User: The target, the ferredoxin subunit of a bacterial non-heme iron oxygenase, ends in an aromatic residue, a phenylalanine. How does this nanobody meet it?

Target: MEDFERVAAKEDLPPGESLLVELDGIRIAVFNLDGEFYAIEDVCTHDGGPLVEGQILDGGQVECPRHGARFDIRTGEALSMPAFEPTPSYEVQVEDGDIYVEKPF

Starting nanobody: EVQLVESGGGLVQTGDSLRLSCAASGSTFDVDIWAWFRQAPGKQRELVARVLNSGIIFYADFAKVRFTISRDTAKQTVYLQMSSLRPEDTAVYYCAVQAPGLKYWGQGTQVTVSS

Computed backbone of the complex, before any changes:
């Protein structure tokens, strides 16, 4: 856990929901997908817009609210135009009921 | 494995400009983020600017007007152009790169701005 930071209690991020955190000046969206937690940077690689307010779609995707680019929540991969480059992803661990996210730096 | 070497630091006067360089050696194919950080004496290290592999750029609030990050992918080099320098910009400036599970830091280059 030395390269991880506690961001929330597990109970504060229910399945199907997301949470915005900031680590090292970087905005990171943390998602609970059916009890498993994932983190990608809160940035659409098409235009720099936020992803955390986007619609979470079936299959673990988030849709950017600006132009509808879809990203894989688990990996940050761009799944539809207008984005074609991934957004950075970060490791997540749950320890003793708390969510920890890999520090970006 | 990546190694980062910063250069371009030094002693300058208030109002001066400096251009910092960070040259990477090794494979940078999977790097997602190229960043500059700084650490003033007695303070925590803080983000100055970063550029994603996609080309999207972010600046800390204090840097938005006076600093410009850029990247030369052919040379595997990232730059920080600093202008209108102030004594509070005095710090060691570090280059850093990030990929999932991997982080690399340079040794730092000292910037000292006298009043």
């Amino acid at each position: 856990m030395e390269d991880f930071e506690r961001v929330a209690a597990k109970e504060d991020l229910p399945p199907g929901e997301s949470l915005l955190v900031e680590l090292d000046g970087i905005r990171i969206a943390v998602f609970n997908l059916d009890g498993e937690f994932y983190a990608i940077e809160d940035v659409c690689t098409h235009d720099g817009g936020p992803l955390v307010e986007g619609q979470i779609l079936d299959g673990g995707q988030v849709e950017c609210p600006r132009h509808g680019a879809r990203f894989d929540i688990r990996t940050g991969e761009a799944l539809s135009m207008p984005a074609f480059e991934p957004t950075p992803s970060y490791e997540v661990q749950v320890e003793d009921g708390d969510i920890y996210v890999e520090k970006p730096f | 494995e990546v190694q980062l070497v910063e250069s371009g630091g030094g002693l300058v006067q208030t109002g001066d400009s400096l251009r910092l360089s960070c040259a990477a050696s090794g494979s940078t194919f999977d790097v997602d983020i190229w960043a500059w950080f700084r650490q003033a004496p007695g303070k925590q290290r803080e983000l100055v600017a970063r550029v994603l592999n996609s080309g999207i750029i972010f600046y800390a609030d204090f840097a938005k007007v006076r600093f410009t990050i850029s990247r030369d992918t052919a040379k595997q080099t990232v730059y920080l152009q600093m202008s209108s320098l102030r004594p509070e910009d005095t710090a060691v400036y570090y280059c850093a790169v990030q990929a999932p599970g991997l982080k690399y830091w340079g040794q730092g280059t000292q910037v000292t701005v006298s009043s």

Advisor: Numbering each chain sequentially, that is the target's Phe105. The binder surrounds it with Ile33 and Ala35 in CDR1, framework Phe37 and Trp105, and Ala96, Gln98 and Lys103 in CDR3. All structures and effects on binding here are a prediction model's estimates, not measurements.

User: If P100K is made in CDR3, is the result a stronger or weaker binder?

Advisor: Neither; predicted binding is comparable. Pro100 only grazes the target's Ser89 and Glu102, and lysine finds no lasting partner. The binder's Lys103 gains a salt bridge to that glutamate, without net benefit. The starting design remains the baseline.

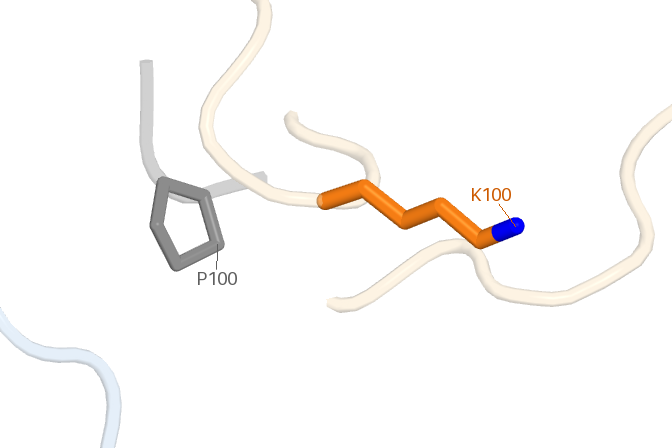
P100K, with the old binder overlaid on the new pose and no target residue near enough to draw; close-ups show old side chains gray, new ones orange and target residues blue. In every panel, a dashed line is a polar contact in that particular model; only those that persist from model to model count as bonds in the text.

User: I need a binder at least as good as the baseline. Does I56Y+L102N clear that bar?

Advisor: No, it is predicted to fall short. Ile56 in CDR2 rests against the target's Thr45 and Gly48, while Leu102 in CDR3 hardly reaches the target. Tyrosine may be too bulky, but the new pose is uncertain and neither edit can be singled out.

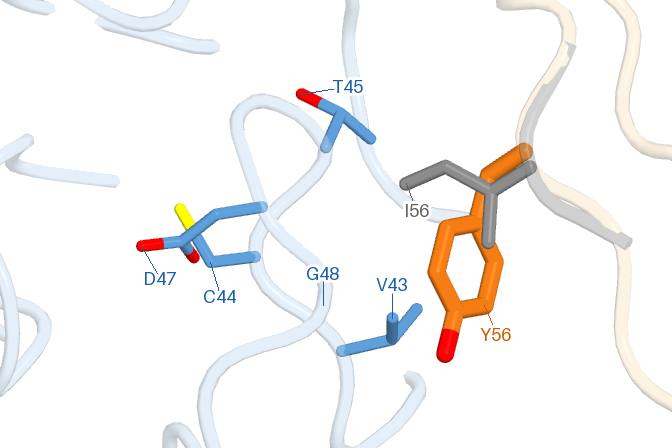
I56Y beside the target's Val43, Thr45, Asp47 and Gly48.

User: Does A96E strengthen the binder's hold?

Advisor: No, predicted binding gets much weaker. Ala96 lies against the target's Phe105. No reliable pose emerges with glutamate, but burying a larger, charged group beside that ring is probably costly.

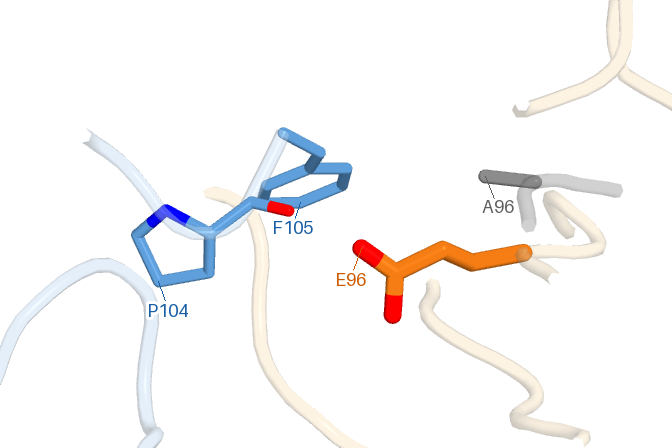
A96E beside the target's Pro104 and Phe105.

User: Could R50Y+A96K cost the binder some grip?

Advisor: Yes, the predicted grip loosens, and the pose is doubtful. Arg50 in CDR2 touches the target's Ile26 and forms a salt bridge with Glu41, which tyrosine cannot do. Lysine again brings charge to the alanine's place beside Phe105. Either edit could be responsible.

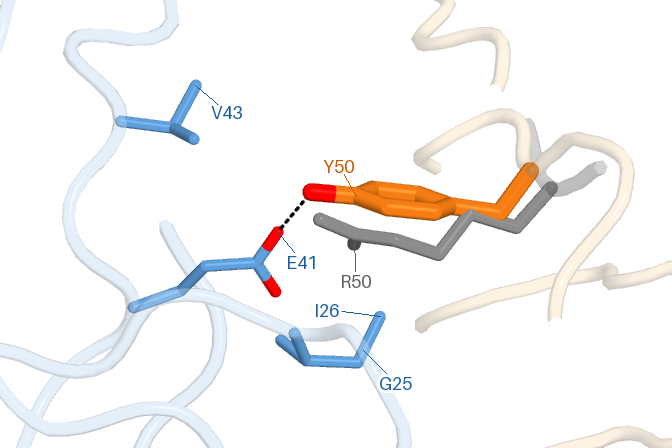
R50Y with the target's Gly25, Ile26, Glu41 and Val43.

User: Would you call P100G stronger or weaker?

Advisor: Neither; it is modelled as comparable. Glycine gives up proline's faint contacts, while the binder's Gln98 gains a hydrogen bond to the backbone of the target's Pro104. Proline's rigidity seems dispensable here.

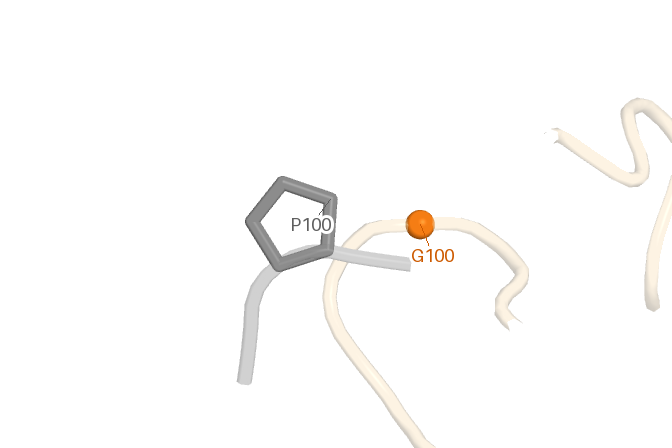
P100G, with the old binder overlaid on the new pose and no target residue within drawing range.

User: Is Q98A at least as good as the baseline?

Advisor: Yes, it is predicted to surpass it, and becomes the baseline. Gln98 touches the target's Pro104 and Phe105; alanine keeps only Phe105. A small nonpolar group may let the ring settle without having to bury a polar amide.

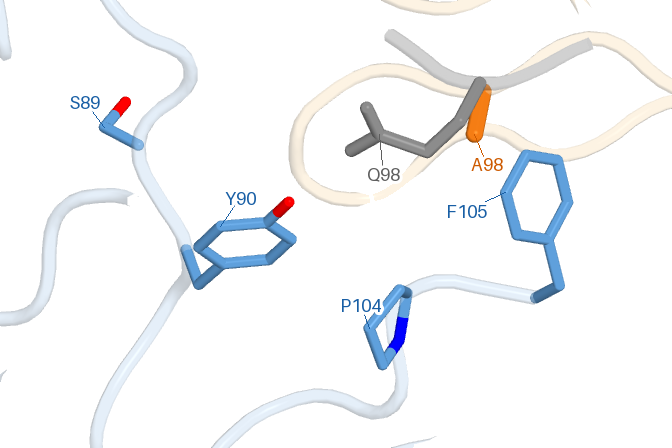
Q98A with the target's Ser89, Tyr90, Pro104 and Phe105.

User: Does V97P, next door, strengthen the hold?

Advisor: No, computed binding gets far weaker. Valine and proline both just skim the target's Phe105, and the shifted contacts of the binder's Ile56 explain little. Proline lacks a backbone NH and may distort the strand leading into CDR3.

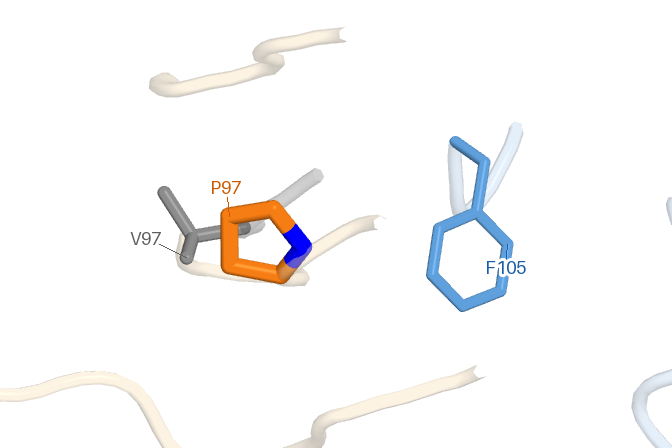
V97P near the target's Phe105.

User: Could D32Q in CDR1 loosen the grip?

Advisor: No, the predicted grip stays as before. Both residues lean on the target's Pro88. Glutamine adds a hydrogen bond to the Ser89 backbone, perhaps merely replacing one with water. The edit is not kept.

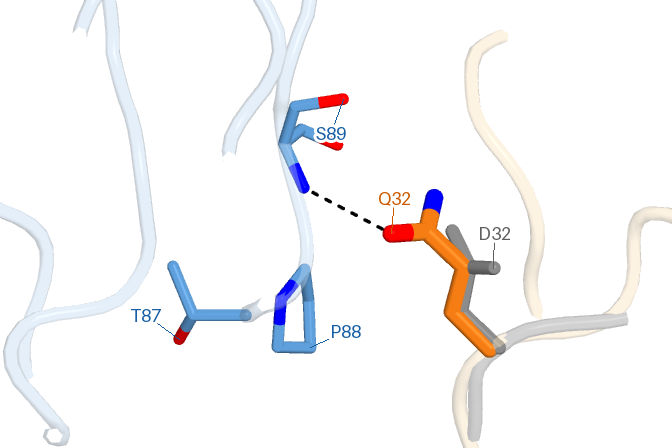
D32Q with the target's Thr87, Pro88 and Ser89.

User: If I33L is made, is the binder stronger or weaker?

Advisor: Weaker, by prediction. Both side chains touch the target's Pro88 and Phe105, so the contacts don't explain it. Isoleucine's branch near the backbone may fit between those rings better.

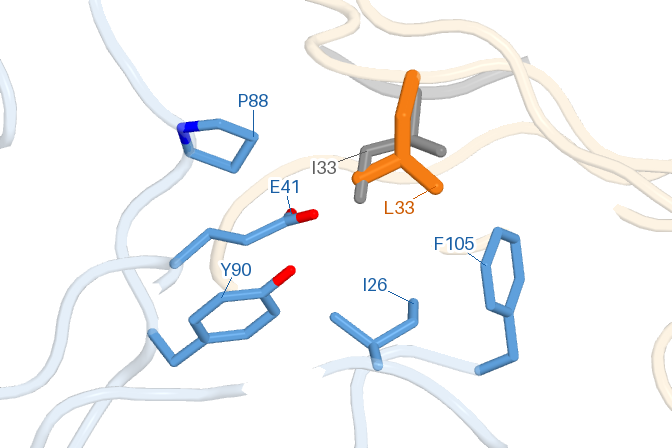
I33L among the target's Ile26, Pro88, Tyr90 and Phe105.

User: Does S54A+P100K match the baseline, at least?

Advisor: Yes, it surpasses it in the predictions, and both edits carry forward. Ala54 in CDR2 keeps serine's contacts with the target's Thr45 and Glu85. Lys100 now lies along the target's Ser89, Tyr90 and Glu91, which proline at most brushes, and an acidic neighbourhood plausibly suits it. Yet P100K alone is neutral in the starting design, and S54A is never tried alone, so the credit stays with the pair.

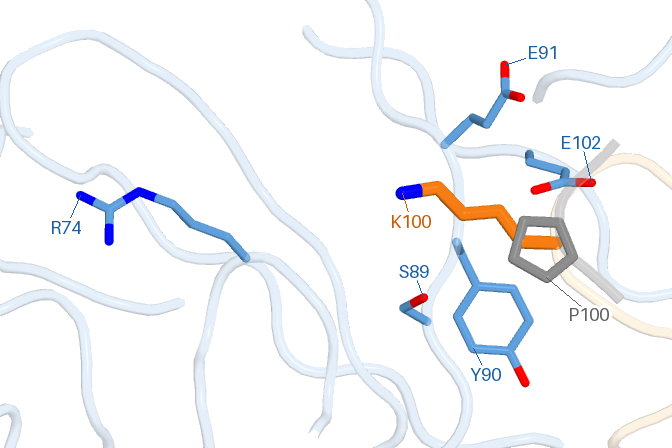
P100K with the target's Ser89, Tyr90, Glu91 and Glu102.

User: Does F58G+V97I improve the hold?

Advisor: No, predicted binding stays roughly where it is, and the baseline stands. Glycine in CDR2 loses Phe58's contact with the target's Val43, while isoleucine, like valine, skims Phe105. The ring at position 58 seems to contribute little, unless other changes compensate.

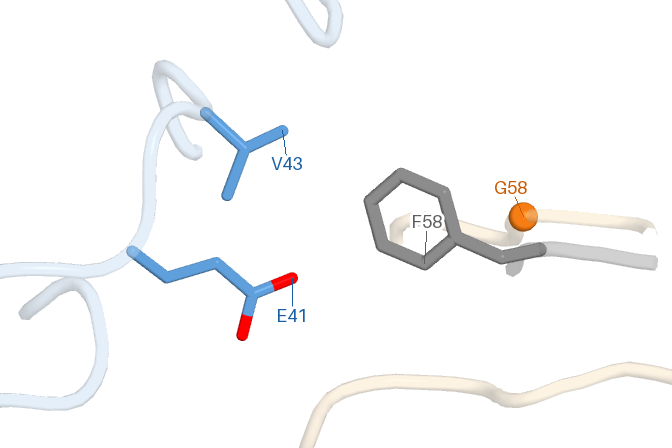
F58G near the target's Glu41 and Val43.

User: Could L52F+V97P cost some grip?

Advisor: Yes, the modelled grip loosens greatly. Leu52 in CDR2 contacts the target's Pro88, whereas phenylalanine meets Val43, Thr45 and Glu85. The binder's Ile33, Ala35 and position 97 all lose touch with Phe105. V97P is already harmful alone, so the effect of L52F is unclear.

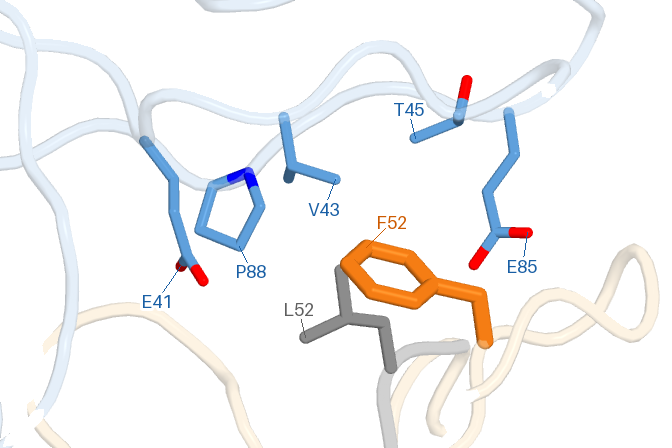
L52F with the target's Val43, Thr45, Glu85 and Pro88.

User: Does L102Y make a stronger or weaker binder?

Advisor: Neither; the prediction is comparable, so leucine stays. Both residues scarcely reach the target's Glu102, leaving the added ring and hydroxyl little to work with.

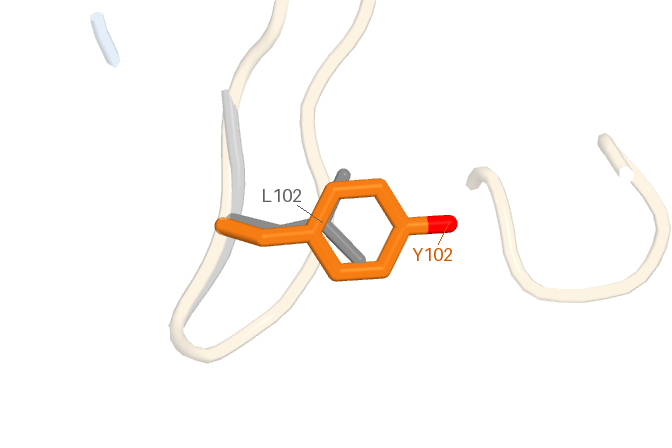
L102Y, with no target residue close enough to draw.

User: I still need to equal the baseline. Does A98I manage that?

Advisor: No, it is predicted to fall far short. Isoleucine keeps alanine's contact with the target's Phe105 and adds Pro104, but the binder's Lys100 comes away from Ser89, Tyr90 and Glu91. The extra bulk probably displaces CDR3. Since glutamine also trails alanine, small size seems to matter here.

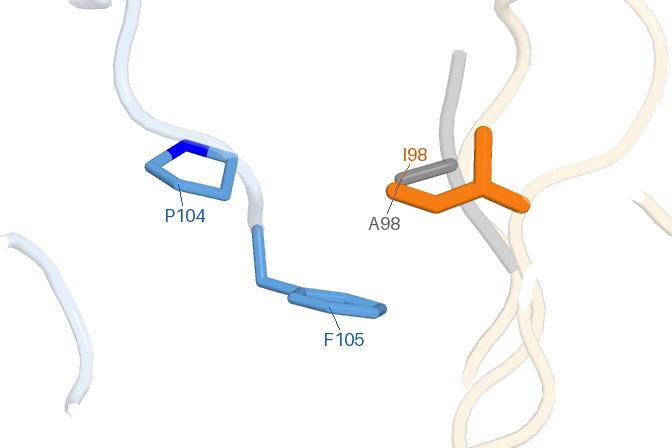
A98I beside the target's Pro104 and Phe105.

User: Does F58R strengthen the hold?

Advisor: Yes, it strengthens predicted binding and becomes the baseline. Arginine trades phenylalanine's contact with the target's Val43 for a salt bridge to Glu22 and a hydrogen bond to the Gly25 backbone. These apparently outweigh lying against the target's like-charged Arg27. The binder's Phe37 and Leu47 also gain contact with Asp24 and Gly25, respectively.

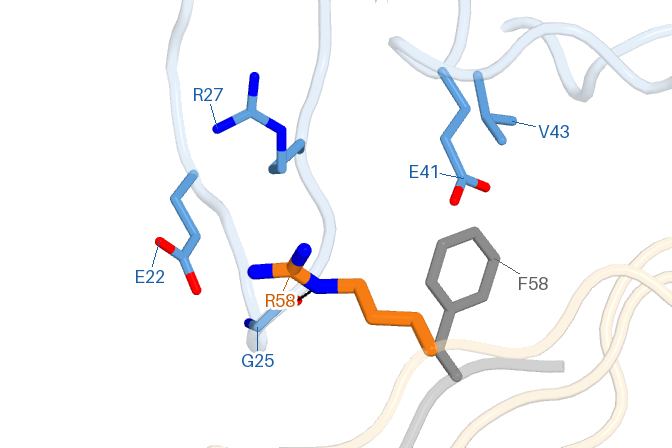
F58R with the target's Glu22, Gly25, Arg27 and Val43.

User: Could L102F weaken the grip?

Advisor: No, the computed grip is unchanged, and the edit is left out. Like leucine and tyrosine, phenylalanine only grazes the target's Glu102, suggesting a position at the margin of the interface.

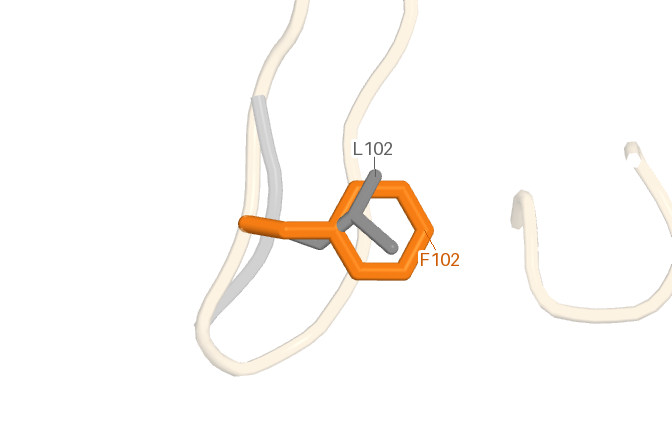
L102F, with no target residue within drawing range.

User: With R58Y, would you call the binder stronger or weaker?

Advisor: Much weaker, as predicted. Tyrosine only brushes the target's Glu22 and Gly25, losing arginine's salt bridge and hydrogen bond, and the binder's Phe37 leaves Asp24. With phenylalanine also behind arginine, this spot appears to prefer a long, positively charged donor to a ring.

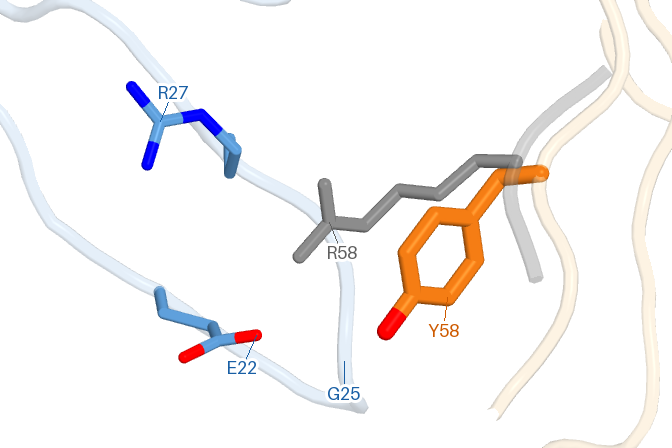
R58Y with the target's Glu22, Gly25 and Arg27.

User: Which candidate is best overall?

Advisor: The one carrying S54A+F58R+Q98A+P100K. It is predicted to bind far better than the starting design, with a confidently modelled interface.

Final nanobody: EVQLVESGGGLVQTGDSLRLSCAASGSTFDVDIWAWFRQAPGKQRELVARVLNAGIIRYADFAKVRFTISRDTAKQTVYLQMSSLRPEDTAVYYCAVAAKGLKYWGQGTQVTVSS

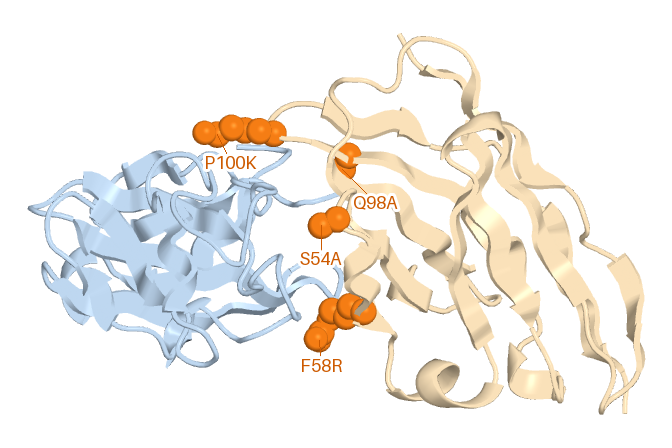
The final complex, with the target pale blue, the binder pale orange and side chains that differ from the start as orange spheres.

User: What does this target want from a binder?

Advisor: The predictions favor a snug, largely nonpolar pocket for the target's Phe105. On the binder, that means small alanines at 96 and 98 and isoleucine at 33, alongside Ala35, Phe37, Lys103 and Trp105, which are never varied.

Around the pocket, they favor positive side chains facing acidic ones. The binder's Arg58 pairs with the target's Glu22, and Arg50 with Glu41, though Arg50 is never tested alone. The binder's Lys100, near the target's Glu91, is favored together with Ala54. Binder positions 32 and 102 look more forgiving.

The things to avoid in the binder are charge at 96, bulk at 98, proline at 97, leucine at 33 and an aromatic ring in place of Arg58.